The target is a PIN domain-containing protein from Cyanophyceae.

Target sequence: MITDKVVIDSSVAIKWFIAQDYSLEANKILDAYQSQEITLIAPDLIYAEIGNIVWKIQRFQGLTNQDAEMIIDLFQQIQLKIFPADELLKDAYQFAVNYQRTVYDSLYLALSIRENCKFITADAKLYNAIYPKIQNIQLIKDWI

Starting minibinder sequence: NKKKRKKFLLELQKFALKLIREIKESLEKGNLDIDEFIKKFIDFLFKAYDEAVEDEDDEEVKEIAKDLEVFMKIFKRMVSLLIQEFEKKKKKQ

In silico complex, binder last:
Amino acid sequence: MITDKVVIDSSVAIKWFIAQDYSLEANKILDAYQSQEITLIAPDLIYAEIGNIVWKIQRFQGLTNQDAEMIIDLFQQIQLKIFPADELLKDAYQFAVNYQRTVYDSLYLALSIRENCKFITADAKLYNAIYPKIQNIQLIKDWI
Amino acid sequence: NKKKRKKFLLELQKFALKLIREIKESLEKGNLDIDEFIKKFIDFLFKAYDEAVEDEDDEEVKEIAKDLEVFMKIFKRMVSLLIQEFEKKKKKQ
Repeated sequence: MITDKVVIDSSVAIKWFIAQDYSLEANKILDAYQSQEITLIAPDLIYAEIGNIVWKIQRFQGLTNQDAEMIIDLFQQIQLKIFPADELLKDAYQFAVNYQRTVYDSLYLALSIRENCKFITADAKLYNAIYPKIQNIQLIKDWI
Repeated sequence: NKKKRKKFLLELQKFALKLIREIKESLEKGNLDIDEFIKKFIDFLFKAYDEAVEDEDDEEVKEIAKDLEVFMKIFKRMVSLLIQEFEKKKKKQ
């Protein structure tokens, strides 16, 4: 069975569990995953990033510890195909230097290029810094 | 009213997560009555909607309705994930 691969980052994944702008679009990506139309892939960094986002939401918006733990548990049940950051590091470092982005952001770019697939993000600053020089990146608002 | 809408969304989020925890506990005990939890969720949504739209104009009411649509999808997703995990654990036994 041939399935398209899509790289997602934490800016998209958090919208599955916390209502934000473009949560409906983010859920369409998850629907496509559940119908086996696509495979969701990401660097292992995504787990640390989700943890930090949930921690910030808890700290500044008043979630209980139980609420935060439930979100993390539900996120961990999604079967992302995970790539170790050390396998991507040299490529990510080169992108970070060339486009003056963090190595963290560049891990997602390096993965999308290596796997020849789209990187879907809700981070407009990242998108605007990279597109059209790297055309693999796409904003969540533009995903069908 | 941006502050009222933000408070409304936060209360919806907390209630949805509370119900998800209760559903998980009921699944683990083997006594899940999914219809009871759906009724609780729907009753809460209607009450929350009525309170949120009180004294609001039509444009704000449309935004509140859109917020509820988002929360319904998120809640359905959370329930689906929880049930799928429970069924996977049964198959591995």

All structures here are models, and the effects on binding are computed estimates, untested by experiment.

## Design 1: E69→D

E69, in the binder's third helix, only grazes target L24. In a word, the prediction for E69→D is worse than the starting design, which remains the incumbent, or best so far. D69 grazes L24 too, so contacts do not explain the loss; aspartate's lower helix propensity may.

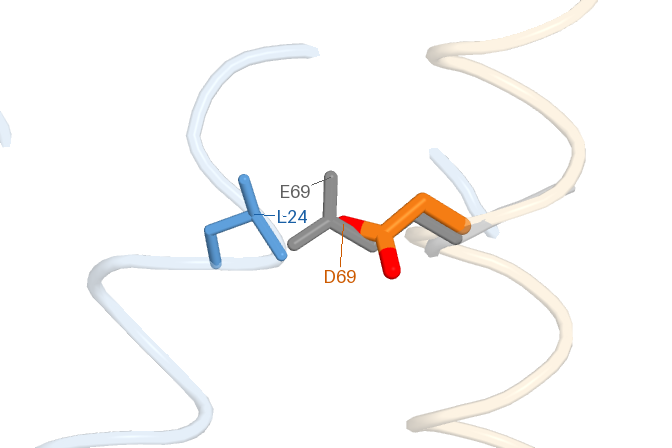
E69→D beside target L24, with the old side chain gray, the new one orange and the target blue. Only one of the repeated predictions is pictured each time, with dashes for its possible hydrogen bonds; the text goes by what most predictions agree on, which may be fewer bonds.

## Design 2: M78→I and L81→E

Both binder residues lie in helix 3 against target F17, with M78 also touching L74 and L81 touching I78. Predicted binding worsens sharply, and no reliable bound arrangement emerges. A charge probably suits this hydrophobic patch poorly, although branched isoleucine could share the blame.

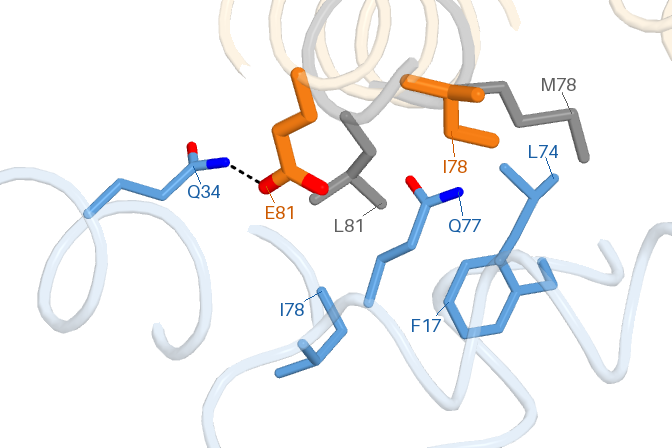
M78→I and L81→E near target F17, L74 and I78.

## Design 3: R77→P

Binder R77, in helix 3, hydrogen-bonds to target N27 and Q34, rests against L30 and forms a salt bridge with D31. With proline introduced, predicted affinity falls steeply, and the binder's placement becomes uncertain. Proline lacks a backbone NH and likely distorts the helix.

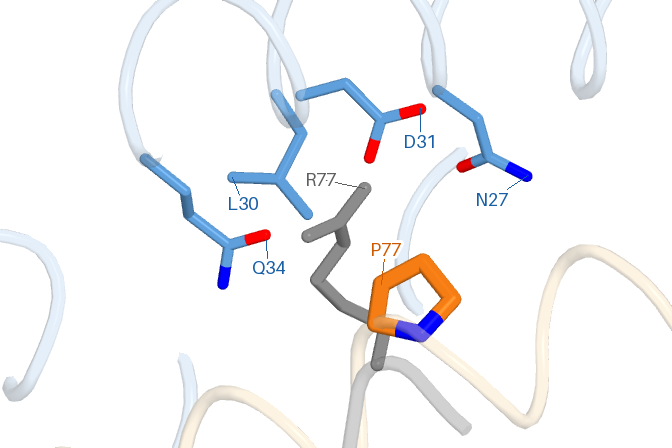
R77→P near target N27, L30, D31 and Q34.

## Design 4: L10→Y and Q84→E

Binder L10, in helix 1, leans on target Q61, while Q84, in helix 3, brushes Q34. The short version for this pair: likely worse binding. Y10 only skims Q61 and G62, and E84 makes no lasting contact. Either loss could be responsible.

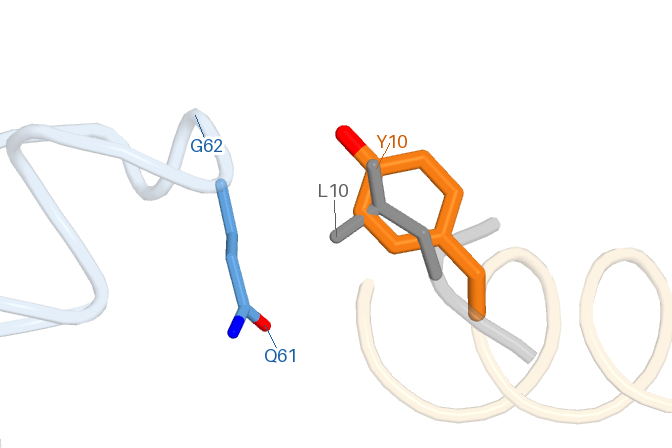
L10→Y near target Q61 and G62.

## Design 5: L17→K and R21→L

In binder helix 1, L17 sits against target D67, M70 and I71. R21 touches Q66 and M70 and forms a salt bridge with D67. Carrying both edits, the modeled complex appears far less stable than the incumbent's, with no dependable docking. Placing a charge beside I71 and removing arginine's salt bridge are both plausible causes.

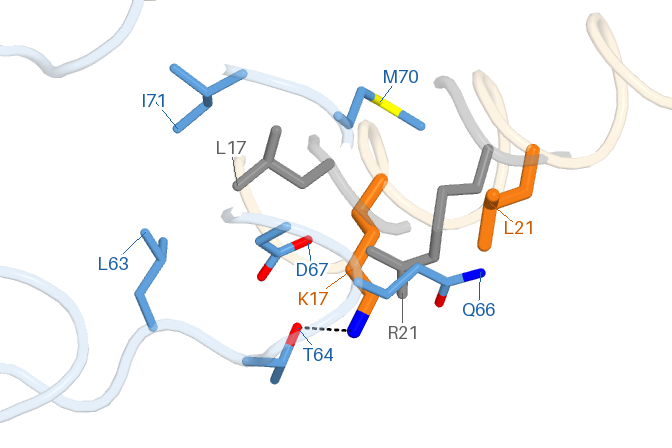
L17→K and R21→L near target Q66, D67, M70 and I71.

## Design 6: R77→I

Isoleucine replaces the binder arginine that bonds to target N27, D31 and Q34. The variant is predicted to be neither stronger nor weaker, and the incumbent stays. I77 lies against W16, N27 and L30. Binder S80 gains a hydrogen bond to Q34 and L81 reaches Q77, while M78 loses F17. The new contacts may offset the lost ones.

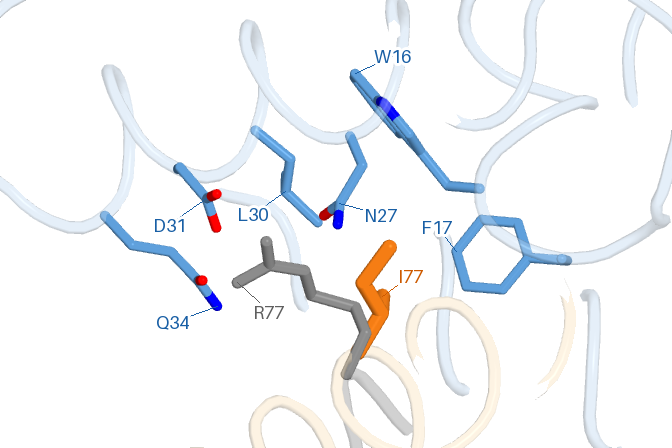
R77→I near target W16, N27, L30 and D31.

## Design 7: E85→I

Binder E85, late in helix 3, rests against target Q77. Summed up in a word, the forecast for E85→I is better, and this design becomes the incumbent. I85 keeps that contact. Binder Q84 now also reaches Q77, and binder K24 meets M70 as L17 loses it. Removing a negative charge near target D73 and adding nonpolar surface near L74 may explain the gain.

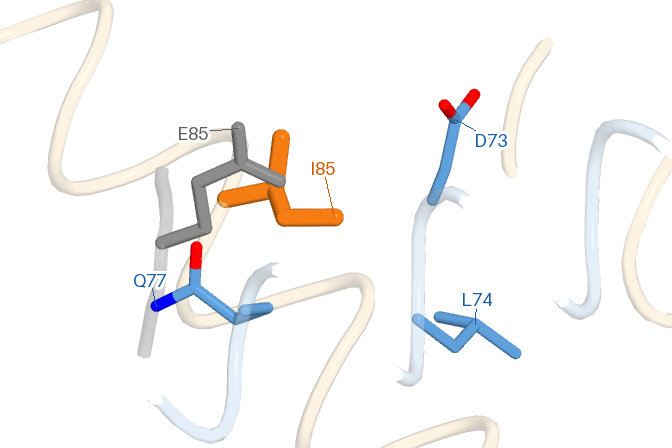
E85→I near target D73, L74 and Q77.

## Design 8: I20→F

Binder I20, in helix 1, touches target M70. Computed binding with I20→F deteriorates badly, leaving no trustworthy model of the complex. The aromatic ring is probably too bulky for this space.

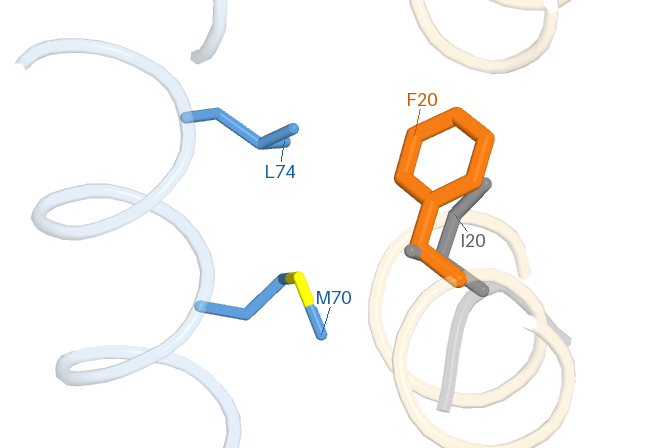
I20→F near target M70 and L74.

## Design 9: R77→N

In the incumbent, binder R77 bonds to target N27, D31 and Q34 and touches L30. With asparagine introduced, predicted affinity holds about steady, and the edit is not kept. N77 retains a hydrogen bond to N27 and the L30 contact. As with isoleucine, the salt bridge seems dispensable.

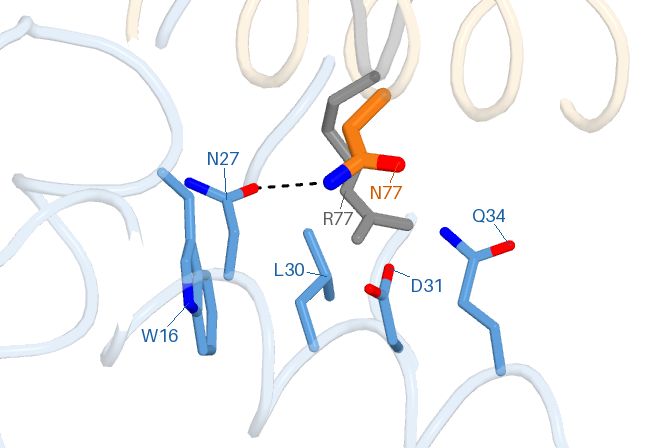
R77→N near target N27, L30, D31 and Q34.

## Design 10: V70→I and K73→F

In binder helix 3, V70 contacts target A19 and L24, while K73 touches L24 and N27 and forms a salt bridge with D31. In short, binding is likely worse. I70 keeps valine's partners, but F73 keeps only L24. The lost salt bridge or crowding at position 70 could account for the decline.

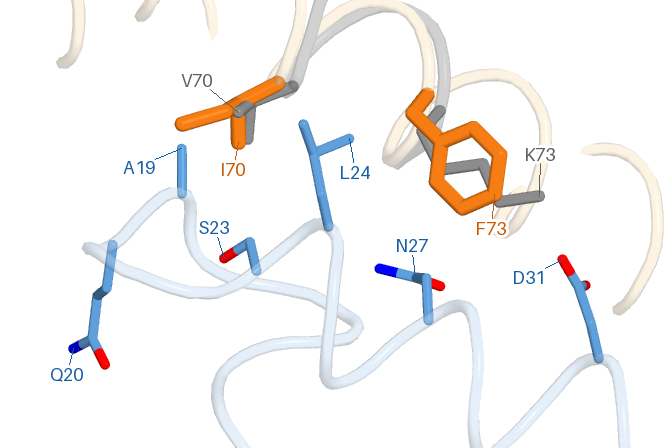
V70→I and K73→F near target A19, L24, N27 and D31.

## Design 11: L17→A and I74→A

Binder L17 lies against target D67 and I71, and I74, in helix 3, against W16, F17 and A19. With both alanines, the complex is predicted to be much less stable, and its geometry is unresolved. The truncations probably leave hydrophobic gaps, though their separate costs are unknown.

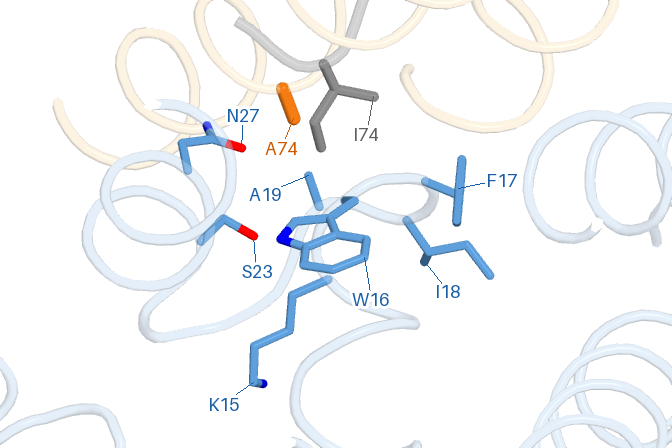
I74→A near target W16, F17 and A19.

## Design 12: M78→V and I85→M

Binder M78 touches target L74, and I85 touches Q77. The double variant is expected to be much the weaker binder, and finds no convincing position on the target. Valine may be too short to replace methionine. This echoes the branched residue in design 2, but neither edit at position 78 is isolated.

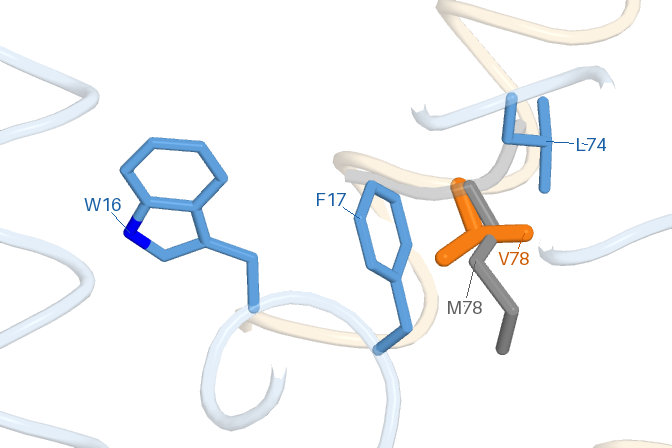
M78→V near target W16, F17 and L74.

## Design 13: V70→A and R77→E

Binder V70 contacts target A19 and L24, and R77 bonds to N27, D31 and Q34. The predicted verdict is worse, by a wide margin, with no credible binding mode. Since neutral isoleucine and asparagine are tolerated at 77, repulsion between glutamate and D31 is a likely cause, although V70→A may contribute.

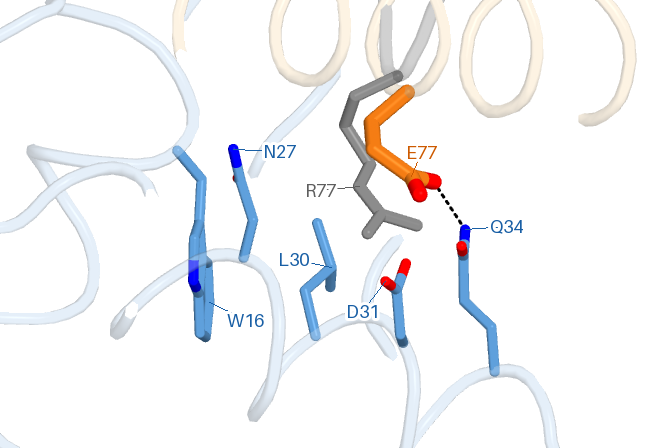
R77→E near target N27, L30, D31 and Q34.

## Design 14: E69→F

In the incumbent, binder E69 rests against target L24. Modeled binding with E69→F holds, and the incumbent is retained. F69 also touches L24. Binder L17 regains M70 and K88 hydrogen-bonds to Q79, but K73 loses N27 and D31, so the changes may cancel.

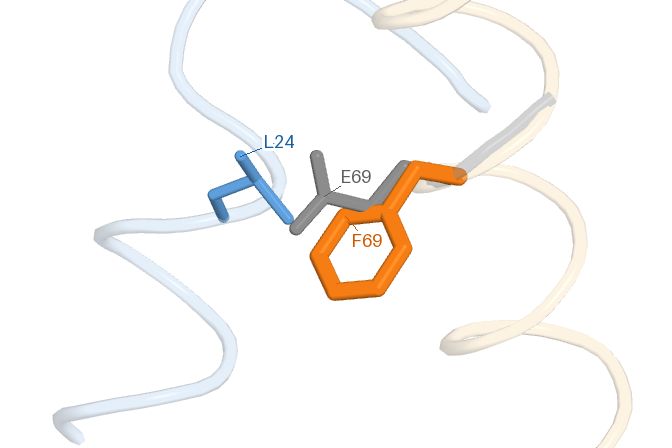
E69→F beside target L24.

## Design 15: V70→G, I74→M and R77→N

Along binder helix 3, V70 touches target A19 and L24, I74 touches W16, F17 and A19, and R77 bonds to N27, D31 and Q34. With these edits introduced, predicted affinity rises, and all three pass into the new incumbent.

G70 only skims the target, M74 adds I18 to isoleucine's partners, and N77 hydrogen-bonds to N27 and D31. Elsewhere, binder L9 reaches A19 and K66 forms a salt bridge with E25. Less bulk at 70 and a flexible methionine may let the helix settle more snugly. R77→N alone is neutral, which points to the other edits or the combination.

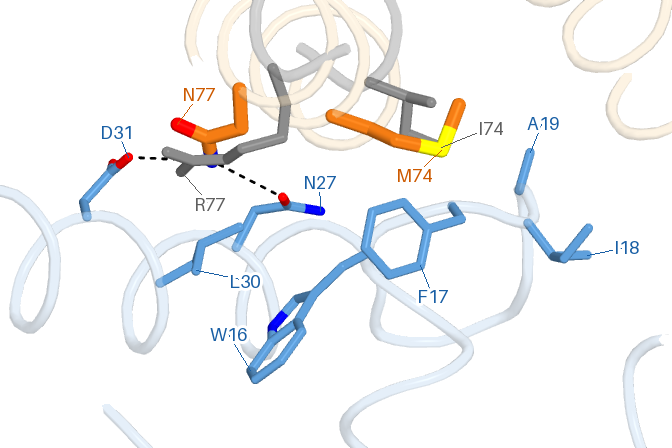
I74→M and R77→N near target W16, F17, I18, A19, N27 and D31.

## Design 16: Q13→N and E36→K

Binder Q13, in helix 1, touches target I18 and hydrogen-bonds to the backbone of F17 and A19. E36, in helix 2, has no persistent target contact. The short version: likely better binding, so both edits carry forward.

N13 keeps the A19 bond, loses the F17 bond and nestles against I18 and A19. K36 stays off the interface. The shorter amide may fit this loop better, or lysine may favor a target with several acidic residues nearby; the pair cannot separate these effects.

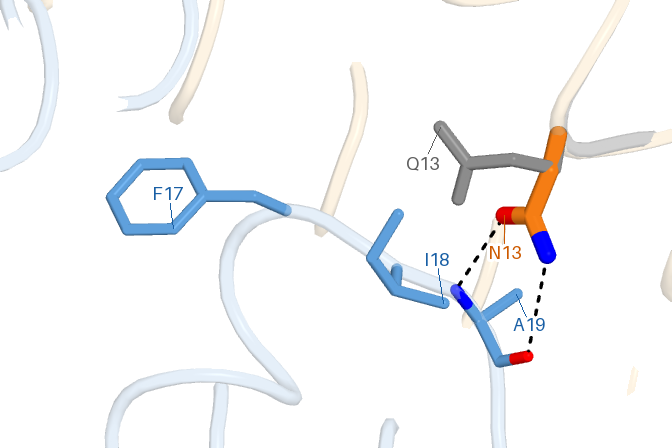
Q13→N near target F17, I18 and A19.

## Design 17: M78→R

Binder M78 now lies against target F17 and L74. Carrying M78→R, the modeled complex appears far less stable than the incumbent's. R78 keeps both contacts and even hydrogen-bonds to the F17 backbone, but binder L17 loses I71 and Q84 loses its bond to Q34. The new hydrogen bond probably cannot repay the cost of burying a charge.

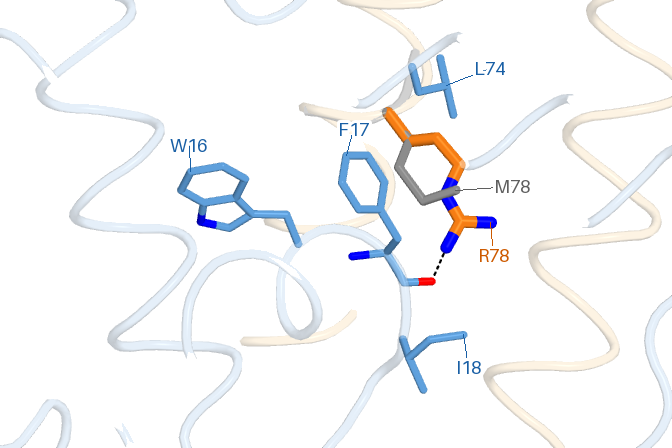
M78→R near target W16, F17, I18 and L74.

## Design 18: M78→R and F86→N

The same edit to binder M78, beside target F17 and L74, is paired with one at F86, a helix 3 residue without sustained target contact. This variant is predicted to be the weaker binder by far. R78 repeats its contacts and the accompanying losses, N86 stays clear of the target, and binder L82 reaches L74. Arginine alone seems enough to explain the result.

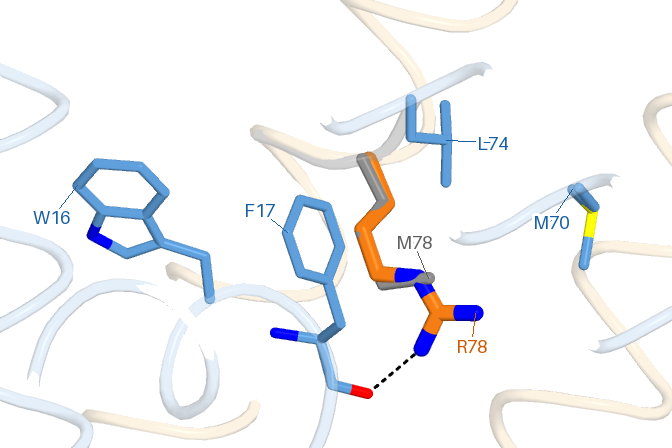
M78→R near target W16, F17, M70 and L74.

## What the target wants

The best is design 16, which carries Q13→N, E36→K, V70→G, I74→M, R77→N and E85→I and is predicted to bind far better than the start, with a confidently modeled interface.

Final sequence: NKKKRKKFLLELNKFALKLIREIKESLEKGNLDIDKFIKKFIDFLFKAYDEAVEDEDDEEVKEIAKDLEGFMKMFKNMVSLLIQIFEKKKKKQ

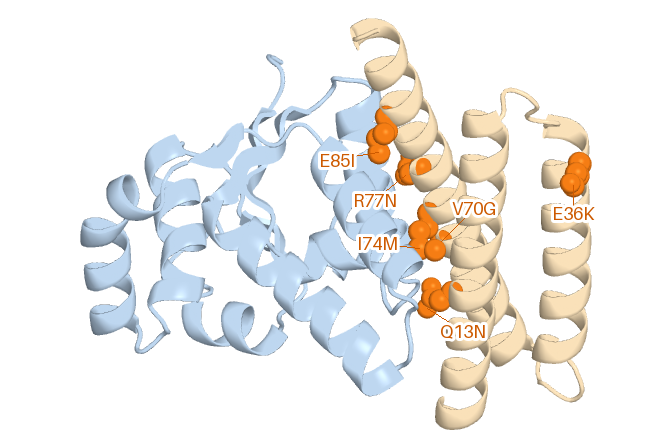
The final complex, with the target pale blue, the binder pale orange and side chains that differ from the start as orange spheres.

The predictions favor a hydrophobic center. Binder M74, M78 and L81 surround target F17, while L17 and I20 cover I71 and M70, and I85 lies along D73, L74 and Q77. Methionine suits 74 and 78, and isoleucine is preferred to glutamate at 85.

Around this center, the favored design places a short amide at 13 against the target's I18–A19 loop and glycine at 70, although both arrive with other edits. Basic binder residues meet target acids: R5 with D21, R21 with D67, K66 with E25, and K73 and K76 with D31. Position 77 accepts arginine, isoleucine or asparagine.

The predictions argue against arginine at 78, phenylalanine at 20, proline at 77 and aspartate at 69. Less certainly, because the edits are paired, they disfavor charge at 17 or 81, glutamate at 77, branched replacements at 78, and alanine at 17 and 74.